An arginine sits on a helix of our target, the acyl-CoA thioesterase from Citricoccus nitrophenolicus, offering a binder both a positive charge and a long stalk to lean against. Around it lie a small alanine, several phenylalanines and the edge of a strand. We began with a 76-residue minibinder directed at this patch.

The target sequence: MSAPFEFEMDLRWSDQDAQGHVNNARIVTLAEEARIRFLAFLVSRGEDSGEGGNVVVARQEIDYHAETRYAPSITLLVSVVRIGTKSYTLRQQGIQDGRAVFTVDSIVVRTDGSGSSRALTEDERAVLEAWTLRE

The starting binder: MELDPKREFVFDDLEAFLESEEFREYEAAIRANGYELVYRSESPRSNVSYDYRNPDGDAYLVFRDGNRIFGVLIRR

Computed backbone of the complex, before any changes:
Amino acid sequence: MSAPFEFEMDLRWSDQDAQGHVNNARIVTLAEEARIRFLAFLVSRGEDSGEGGNVVVARQEIDYHAETRYAPSITLLVSVVRIGTKSYTLRQQGIQDGRAVFTVDSIVVRTDGSGSSRALTEDERAVLEAWTLRE
Amino acid sequence: MELDPKREFVFDDLEAFLESEEFREYEAAIRANGYELVYRSESPRSNVSYDYRNPDGDAYLVFRDGNRIFGVLIRR
């Protein structure tokens, strides 16, 4: 399979306000949950272990396309949209009614065990390319 | 029951595999190690099939990619 990485996440009744709208802070959390699972998935597939999962999120950009409404679950998508030398951009999207209600682009920087940035290896780059969004 | 921190399965028929003794024993090992199921997807489009958590906040995640299932232990 290839991009986007897709799964459903349960929403909590408490995630909504009095009008049934999911709080913007929860949307950031949903995007993080999606990102963490995608990164864990990459680790589960790779032969690089130990230090292969160390990353730092350097920047996030959030677009709220529509109000996110409470539902028992929400579909989350993750794709790679840019690959740099030491970093890449992940796009996390929430889907309701067949369309994105929010999009979070996160710049993820690869780090070593000391927290210093390092270049992506050829193998890491190849896996990220396999999950790059194609139009 | 020993829990492999990283496991891979290859299958021909997903539904048959998920009902197999091999997979049931795998799930039993996950639970015997203190993990409880907090998320399950039956959607053929979902890349996350199972998410198990223990009281310490560790996760055992079971992913699907094509005809393969990947299990991985993630400590928090």
């Amino acid at each position: 399979m290839s991009a986007p990485f897709e799964f459903e996440m349960d929403l909590r009744w408490s995630d909504q306000d009095a009008q049934g709208h999911v709080n913007n802070a929860r949307i950031v959390t949903l995007a993080e949950e999606a990102r963490i699972r995608f990164l864990a998935f990459l680790v589960s597939r790779g032969e690089d272990s130990g230090e292969g999962g160390n990353v730092v999120v350097a920047r996030q950009e959030i677009d709220y396309h529509a109000e996110t409404r409470y539902a028992p679950s929400i579909t989350l998508l993750v794709s790679v949209v840019r690959i740099g030398t030491k970093s890449y951009t992940l796009r996390q999207q929430g889907i309701q009614d067949g369309r994105a209600v929010f999009t979070v682009d996160s710049i993820v920087v690869r780090t070593d065990g000391s927290g210093s940035s390092r270049a992506l290896t050829e193998d890491e780059r190849a896996v990220l390319e396999a999950w790059t969004l194609r139009e | 029951m020993e829990l492999d921190p990283k496991r891979e399965f290859v299958f021909d028929d997903l539904e048959a595999f998920l009902e197999s003794e091999e997979f049931r024993e795998y799930e039993a090992a996950i639970r015997a190690n203190g993990y409880e199921l907090v998320y399950r997807s039956e959607s053929p489009r979902s890349n996350v099939s199972y998410d198990y958590r223990n009281p310490d906040g560790d996760a055992y995640l079971v992913f699907r990619d094509g005809n393969r299932i990947f299990g991985v232990l993630i400590r928090r």

Every structure and every verdict on binding that you will hear about was computed, and none was measured.

That arginine is the target's R37. In the starting model, the binder laid its sheet across the target helix running from R37 to R45, while a binder loop followed the target strand around F5 and E6. Each design carried one mutation, always numbered on the binder, and was compared with the baseline, the best design up to that point.

We started with R64->Y, and the predicted effect was strongly negative. This arginine, on the binder's fourth strand, had made no stable contact with the target, yet with tyrosine the complex could not be placed reliably. The contacts offered no explanation.

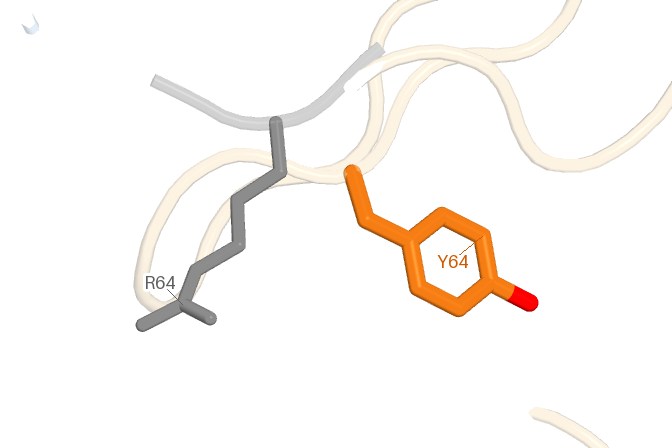
R64->Y, with no target residue near enough to draw; in these close-ups the old side chain is gray, the new one orange and target residues blue. The close-ups each come from a single predicted structure, whose polar contacts are dashed; a bond that most other predictions lack is treated as absent in the text.

With V72->W, on the fifth strand, the modelled interface deteriorated. Valine had rested against the target's S44, whereas the tryptophan version found no convincing pose. Perhaps the large double ring did not suit a spot so close to the helix.

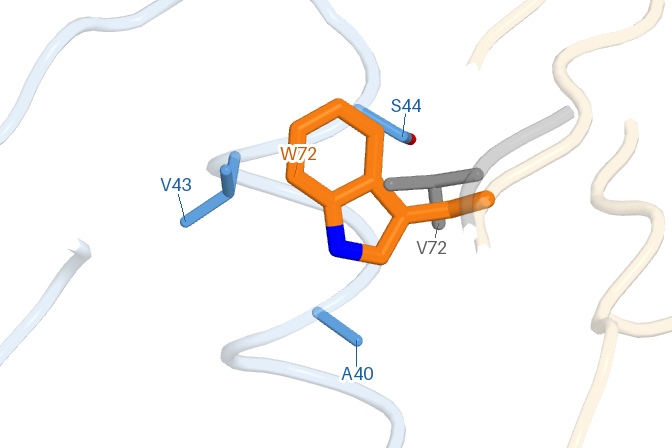
V72->W beside target residues A40, V43 and S44.

S46->R was expected to reduce affinity sharply. The loop serine had only grazed the target's E6, F7 and E8. You might think an arginine would welcome two glutamates, but no dependable binding arrangement emerged, possibly because the loop needed a small residue there.

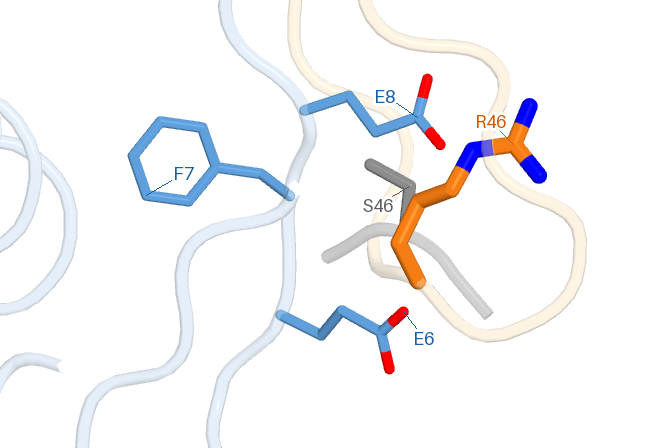
S46->R beside target residues E6, F7 and E8.

Next came L61->F, and the modelled interface improved greatly. Leucine, on the fourth strand, had hardly reached the target's A40, while phenylalanine lay against both A40 and R37. A flat ring can cover an alanine and an arginine's stalk together, which probably explained the gain. The binder's D65 also picked up the target's W131, and its V72 reached A40. This became the baseline.

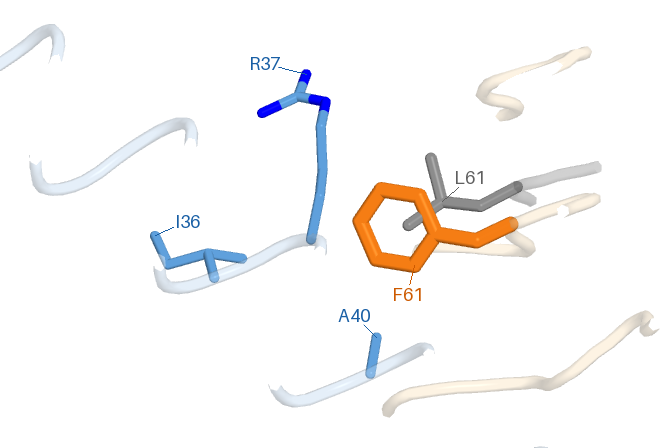
L61->F with target residues I36, R37 and A40.

For G71->H, the predicted effect was heavily negative. Glycine and histidine alike merely brushed the target's S44 from the fifth strand, so the contacts did not tell us why. The binder's own fold may have had little room for a side chain there.

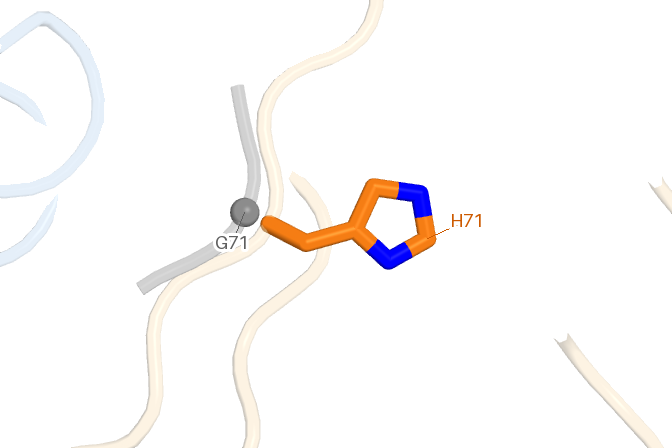
G71->H, with no target residue close enough to be shown.

The modelled interface deteriorated badly with K6->N. From the first strand, lysine had hydrogen-bonded to the backbone of the target's V43 and leaned on S44, near the end of the helix, where free carbonyls welcome a positive charge. Asparagine, presumably too short, held no lasting contact. The binder's D65 also lost W131, and its V72 lost A40.

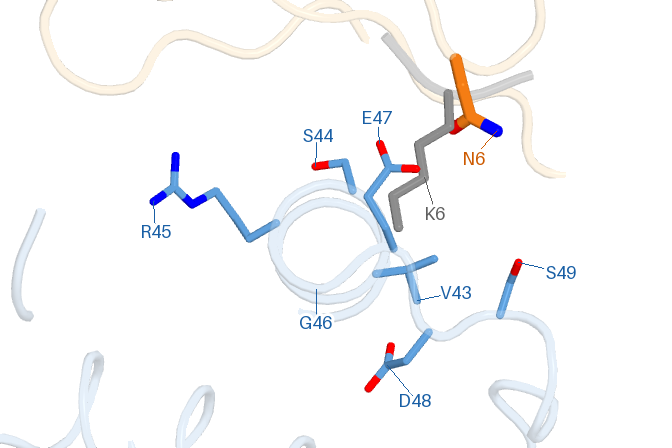
K6->N near the target stretch from V43 to S49.

F61->Y was expected to enhance affinity. Tyrosine sat on the target's R37 and A40 just as phenylalanine had, so no new contact accounted for the gain. Its hydroxyl may have made the ring more comfortable beside a charged group and water. We carried it forward.

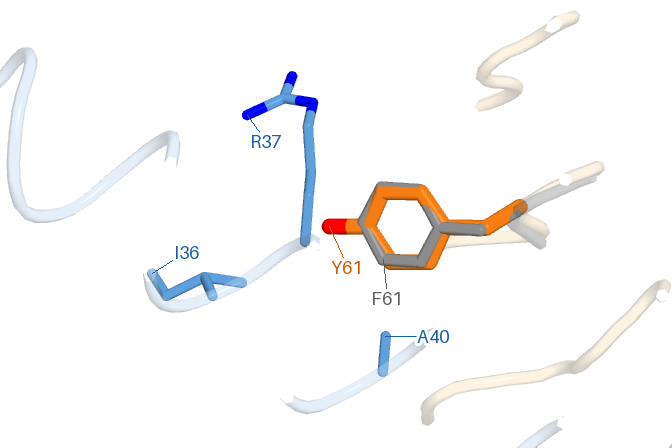
F61->Y with target residues I36, R37 and A40.

The predicted effect of D51->E, on the third strand, was positive. Both acids formed a salt bridge with the target's R37, and glutamate's extra carbon plausibly allowed a more relaxed geometry. Although the binder's V72 slipped off A40, the new baseline now held both E51 and Y61.

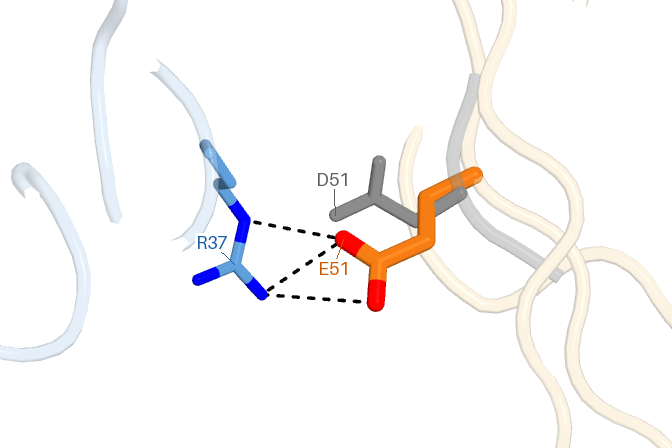
D51->E opposite the target's R37.

F70->L left the modelled interface about as good as before. On the fifth strand, phenylalanine had covered the target's S44 and R45, and leucine covered F41 and R45 instead. Either hydrophobic side chain seemed adequate, and the baseline kept F70.

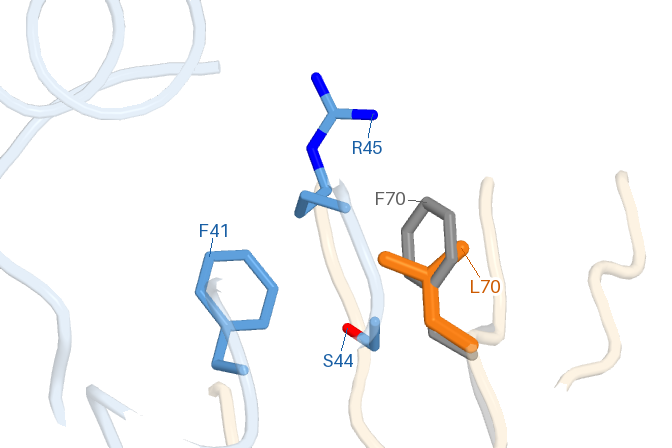
F70->L among target residues F41, S44 and R45.

For G66->D, the predicted effect was essentially neutral. This loop position only skimmed the target's M1 with either residue, which suggested that it lay at the margin of the interface. The mutation was not kept.

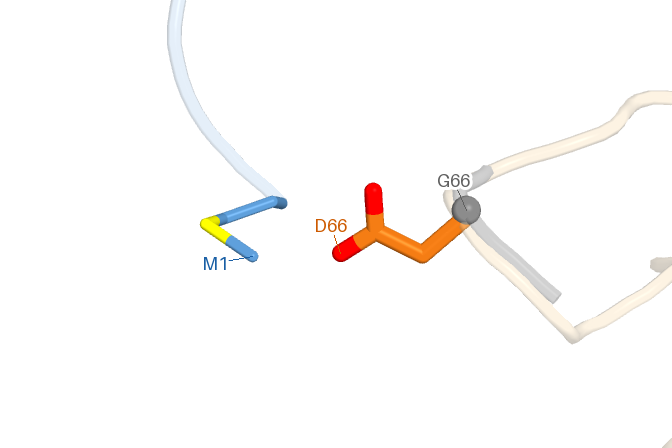
G66->D near the target's M1.

With Y61->V, affinity was expected to fall steeply. The ring had covered the target's R37 and A40, and valine made no persistent contact at all. Elsewhere, the binder's V48, D65 and I74 let go of the target's F5, W131 and V43, respectively. Taken with leucine, this suggested that the position needed the reach and breadth of an aromatic ring.

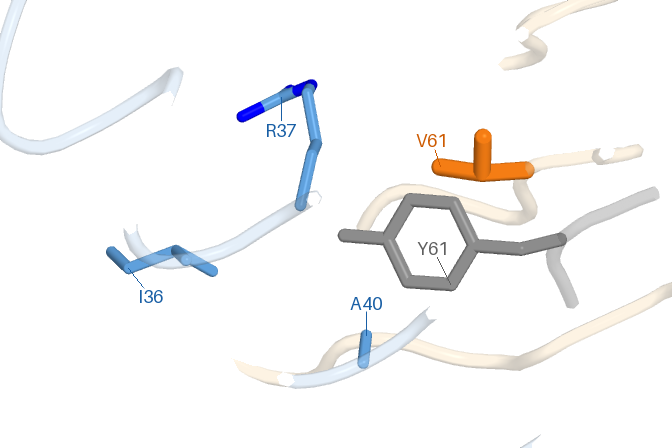
Y61->V with target residues I36, R37 and A40.

D65->Y had a strongly negative predicted effect. Aspartate, on the fourth strand, had nestled against the target's M1, F41 and W131 and formed a salt bridge with the target's R45. Tyrosine touched those same residues but could not make the bridge. Even among such greasy neighbours, the charge pair appeared to be worth more than a ring.

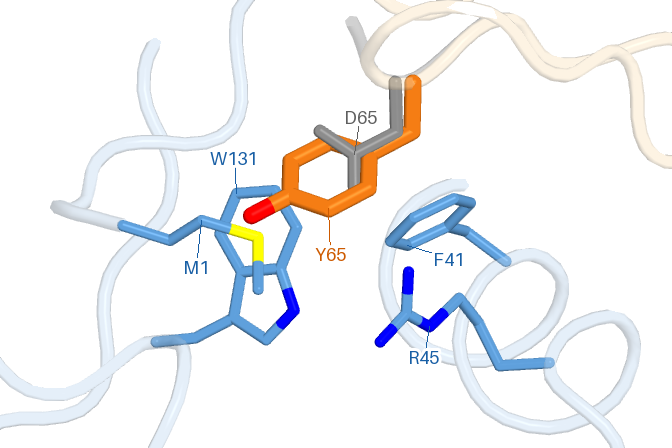
D65->Y among target residues M1, F41, R45 and W131.

When we made F63->M, the modelled interface deteriorated severely. From the middle of the fourth strand, phenylalanine had spanned the target's F5, R37, A40 and F41. Methionine retained the others but missed A40, and the binder's I74 lost V43, though its V72 regained A40. A slim, flexible chain probably filled this hollow less well than a rigid ring.

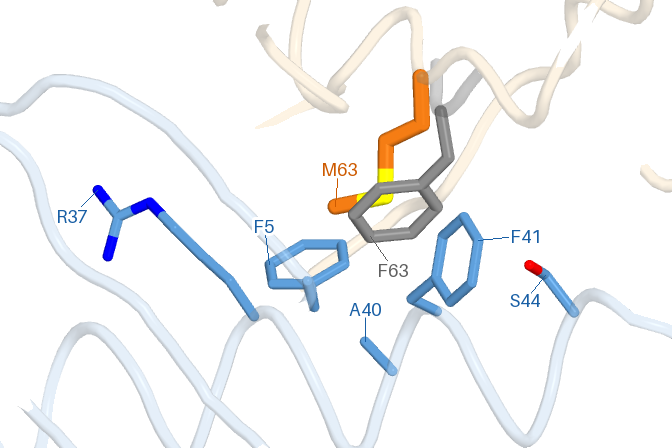
F63->M surrounded by target residues F5, R37, A40, F41 and S44.

E51->Y was expected to reduce affinity greatly. The mutation removed the acid that had paired with the target's R37, and no trustworthy pose remained. Tyrosine had suited this arginine from binder position 61, but here it apparently could not stand in for a negative charge.

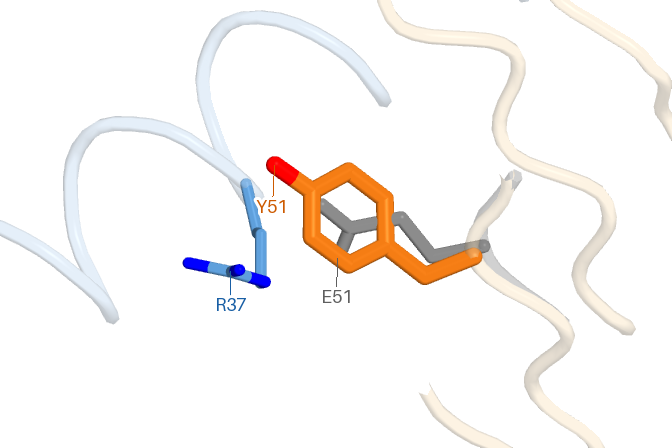
E51->Y and the target's R37, with the variant laid onto the earlier design's pose.

For V72->S, the predicted effect was negative. Serine still touched the target's S44, as valine had, but the binder's K6 lost its hydrogen bond to the V43 backbone. Valine may have helped to seat that corner of the sheet.

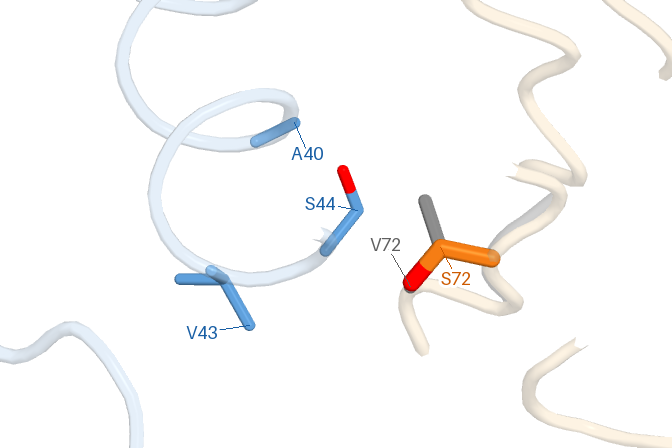
V72->S beside target residues A40, V43 and S44.

The modelled interface also deteriorated with V72->K. Lysine kept the contact with the target's S44, but the binder's K6 again lost its bond to V43, and its I74 drew away from V43 too. With tryptophan, serine and lysine all falling short, a compact, branched hydrophobic residue looked the best fit, perhaps partly because valine favors strands.

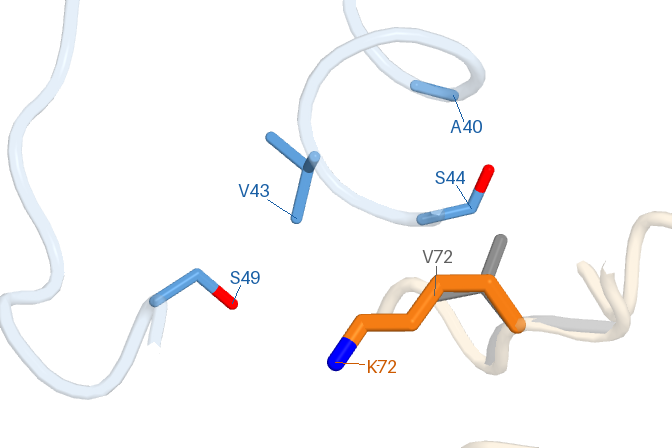
V72->K with target residues A40, V43, S44 and S49.

E51->P had a severely negative predicted effect. The salt bridge to the target's R37 vanished, proline made no stable contact, and the binder shifted. Its Y39 gained the target's M9, and its Y61 gained I36 and a hydrogen bond to the E33 backbone. In exchange, Y39 lost its bond to the E8 backbone, and the binder's N47 lost F5 and its backbone pairing with E6. The missing charge probably mattered, and proline may also have distorted the strand.

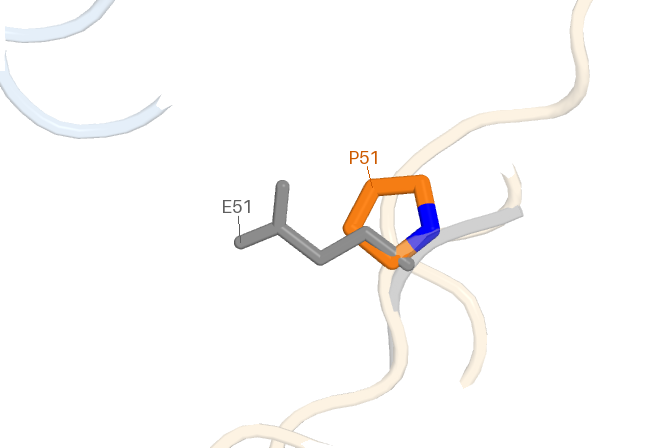
E51->P, with the old binder laid onto the new pose and no target residue near enough to draw.

The binder mutation R45->Y was expected to leave affinity roughly unchanged. This loop arginine had lain along the target's E6 and formed a salt bridge with it, while tyrosine scarcely touched E6. That bridge seemed dispensable, perhaps because it was exposed to water. The baseline stayed as it was.

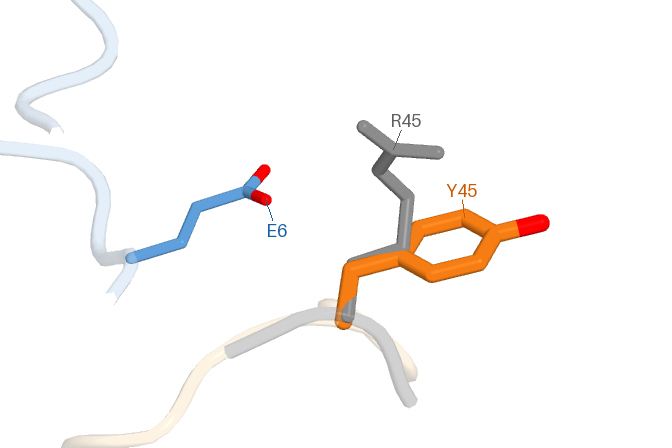
The binder's R45->Y beside the target's E6.

With N47->A, the modelled interface deteriorated markedly. The loop asparagine had rested on the target's F5 and bonded to the E6 backbone through both its own backbone and its side chain. Alanine kept F5 and the backbone pairing, and touched M1, but lost the side-chain bond. The binder's V48 traded F5 for R37, its D65 lost W131 and its I74 lost V43. The amide had probably pinned the loop to the strand edge.

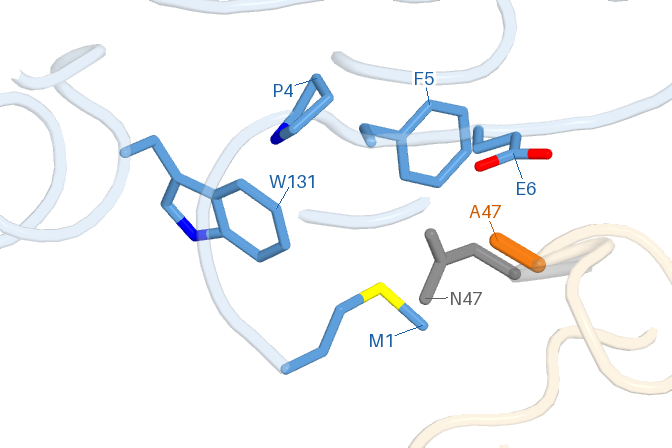
N47->A among target residues M1, P4, F5, E6 and W131.

The best design overall therefore differed from the start by D51->E and L61->Y, the latter reached by way of phenylalanine. Its interface was modelled with confidence, and it was predicted to bind far better than the starting binder.

Its sequence: MELDPKREFVFDDLEAFLESEEFREYEAAIRANGYELVYRSESPRSNVSYEYRNPDGDAYYVFRDGNRIFGVLIRR

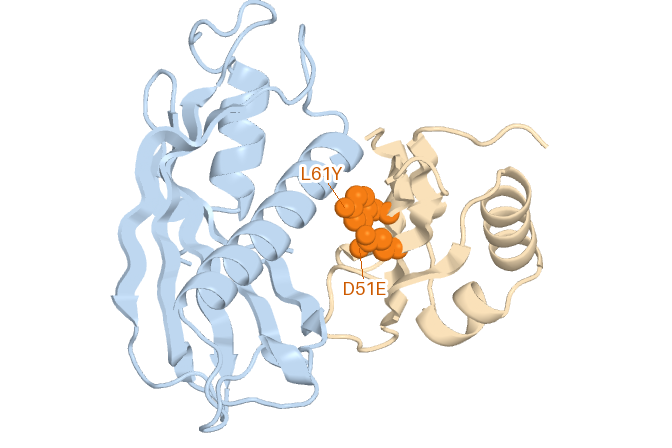
The final complex, with the target pale blue, the binder pale orange and the side chains that differ from the start as orange spheres.

So what did this target want? Around its R37, the predictions favored an acid at binder position 51, glutamate over aspartate, and aromatic rings covering R37 and A40: tyrosine at 61, and phenylalanine at 63, which also reached F5 and F41. Toward the end of the target helix, they favored aspartate at binder position 65 to pair with the target's R45, lysine at 6 to reach the V43 backbone, and valine at 72 against S44. Along the target strand, they favored asparagine at binder position 47, bonded to the E6 backbone.

There was some freedom at binder positions 45, 66 and 70, where the replacements we tried made little difference. The predictions argued against swapping the central rings for aliphatic chains, giving up the acids at 51 and 65, or shortening the side chains at 6 and 47. They also argued against crowding positions 46, 71 and 72, and against tyrosine at 64, a reminder that even a residue with no steady hold on the target was not always free to change.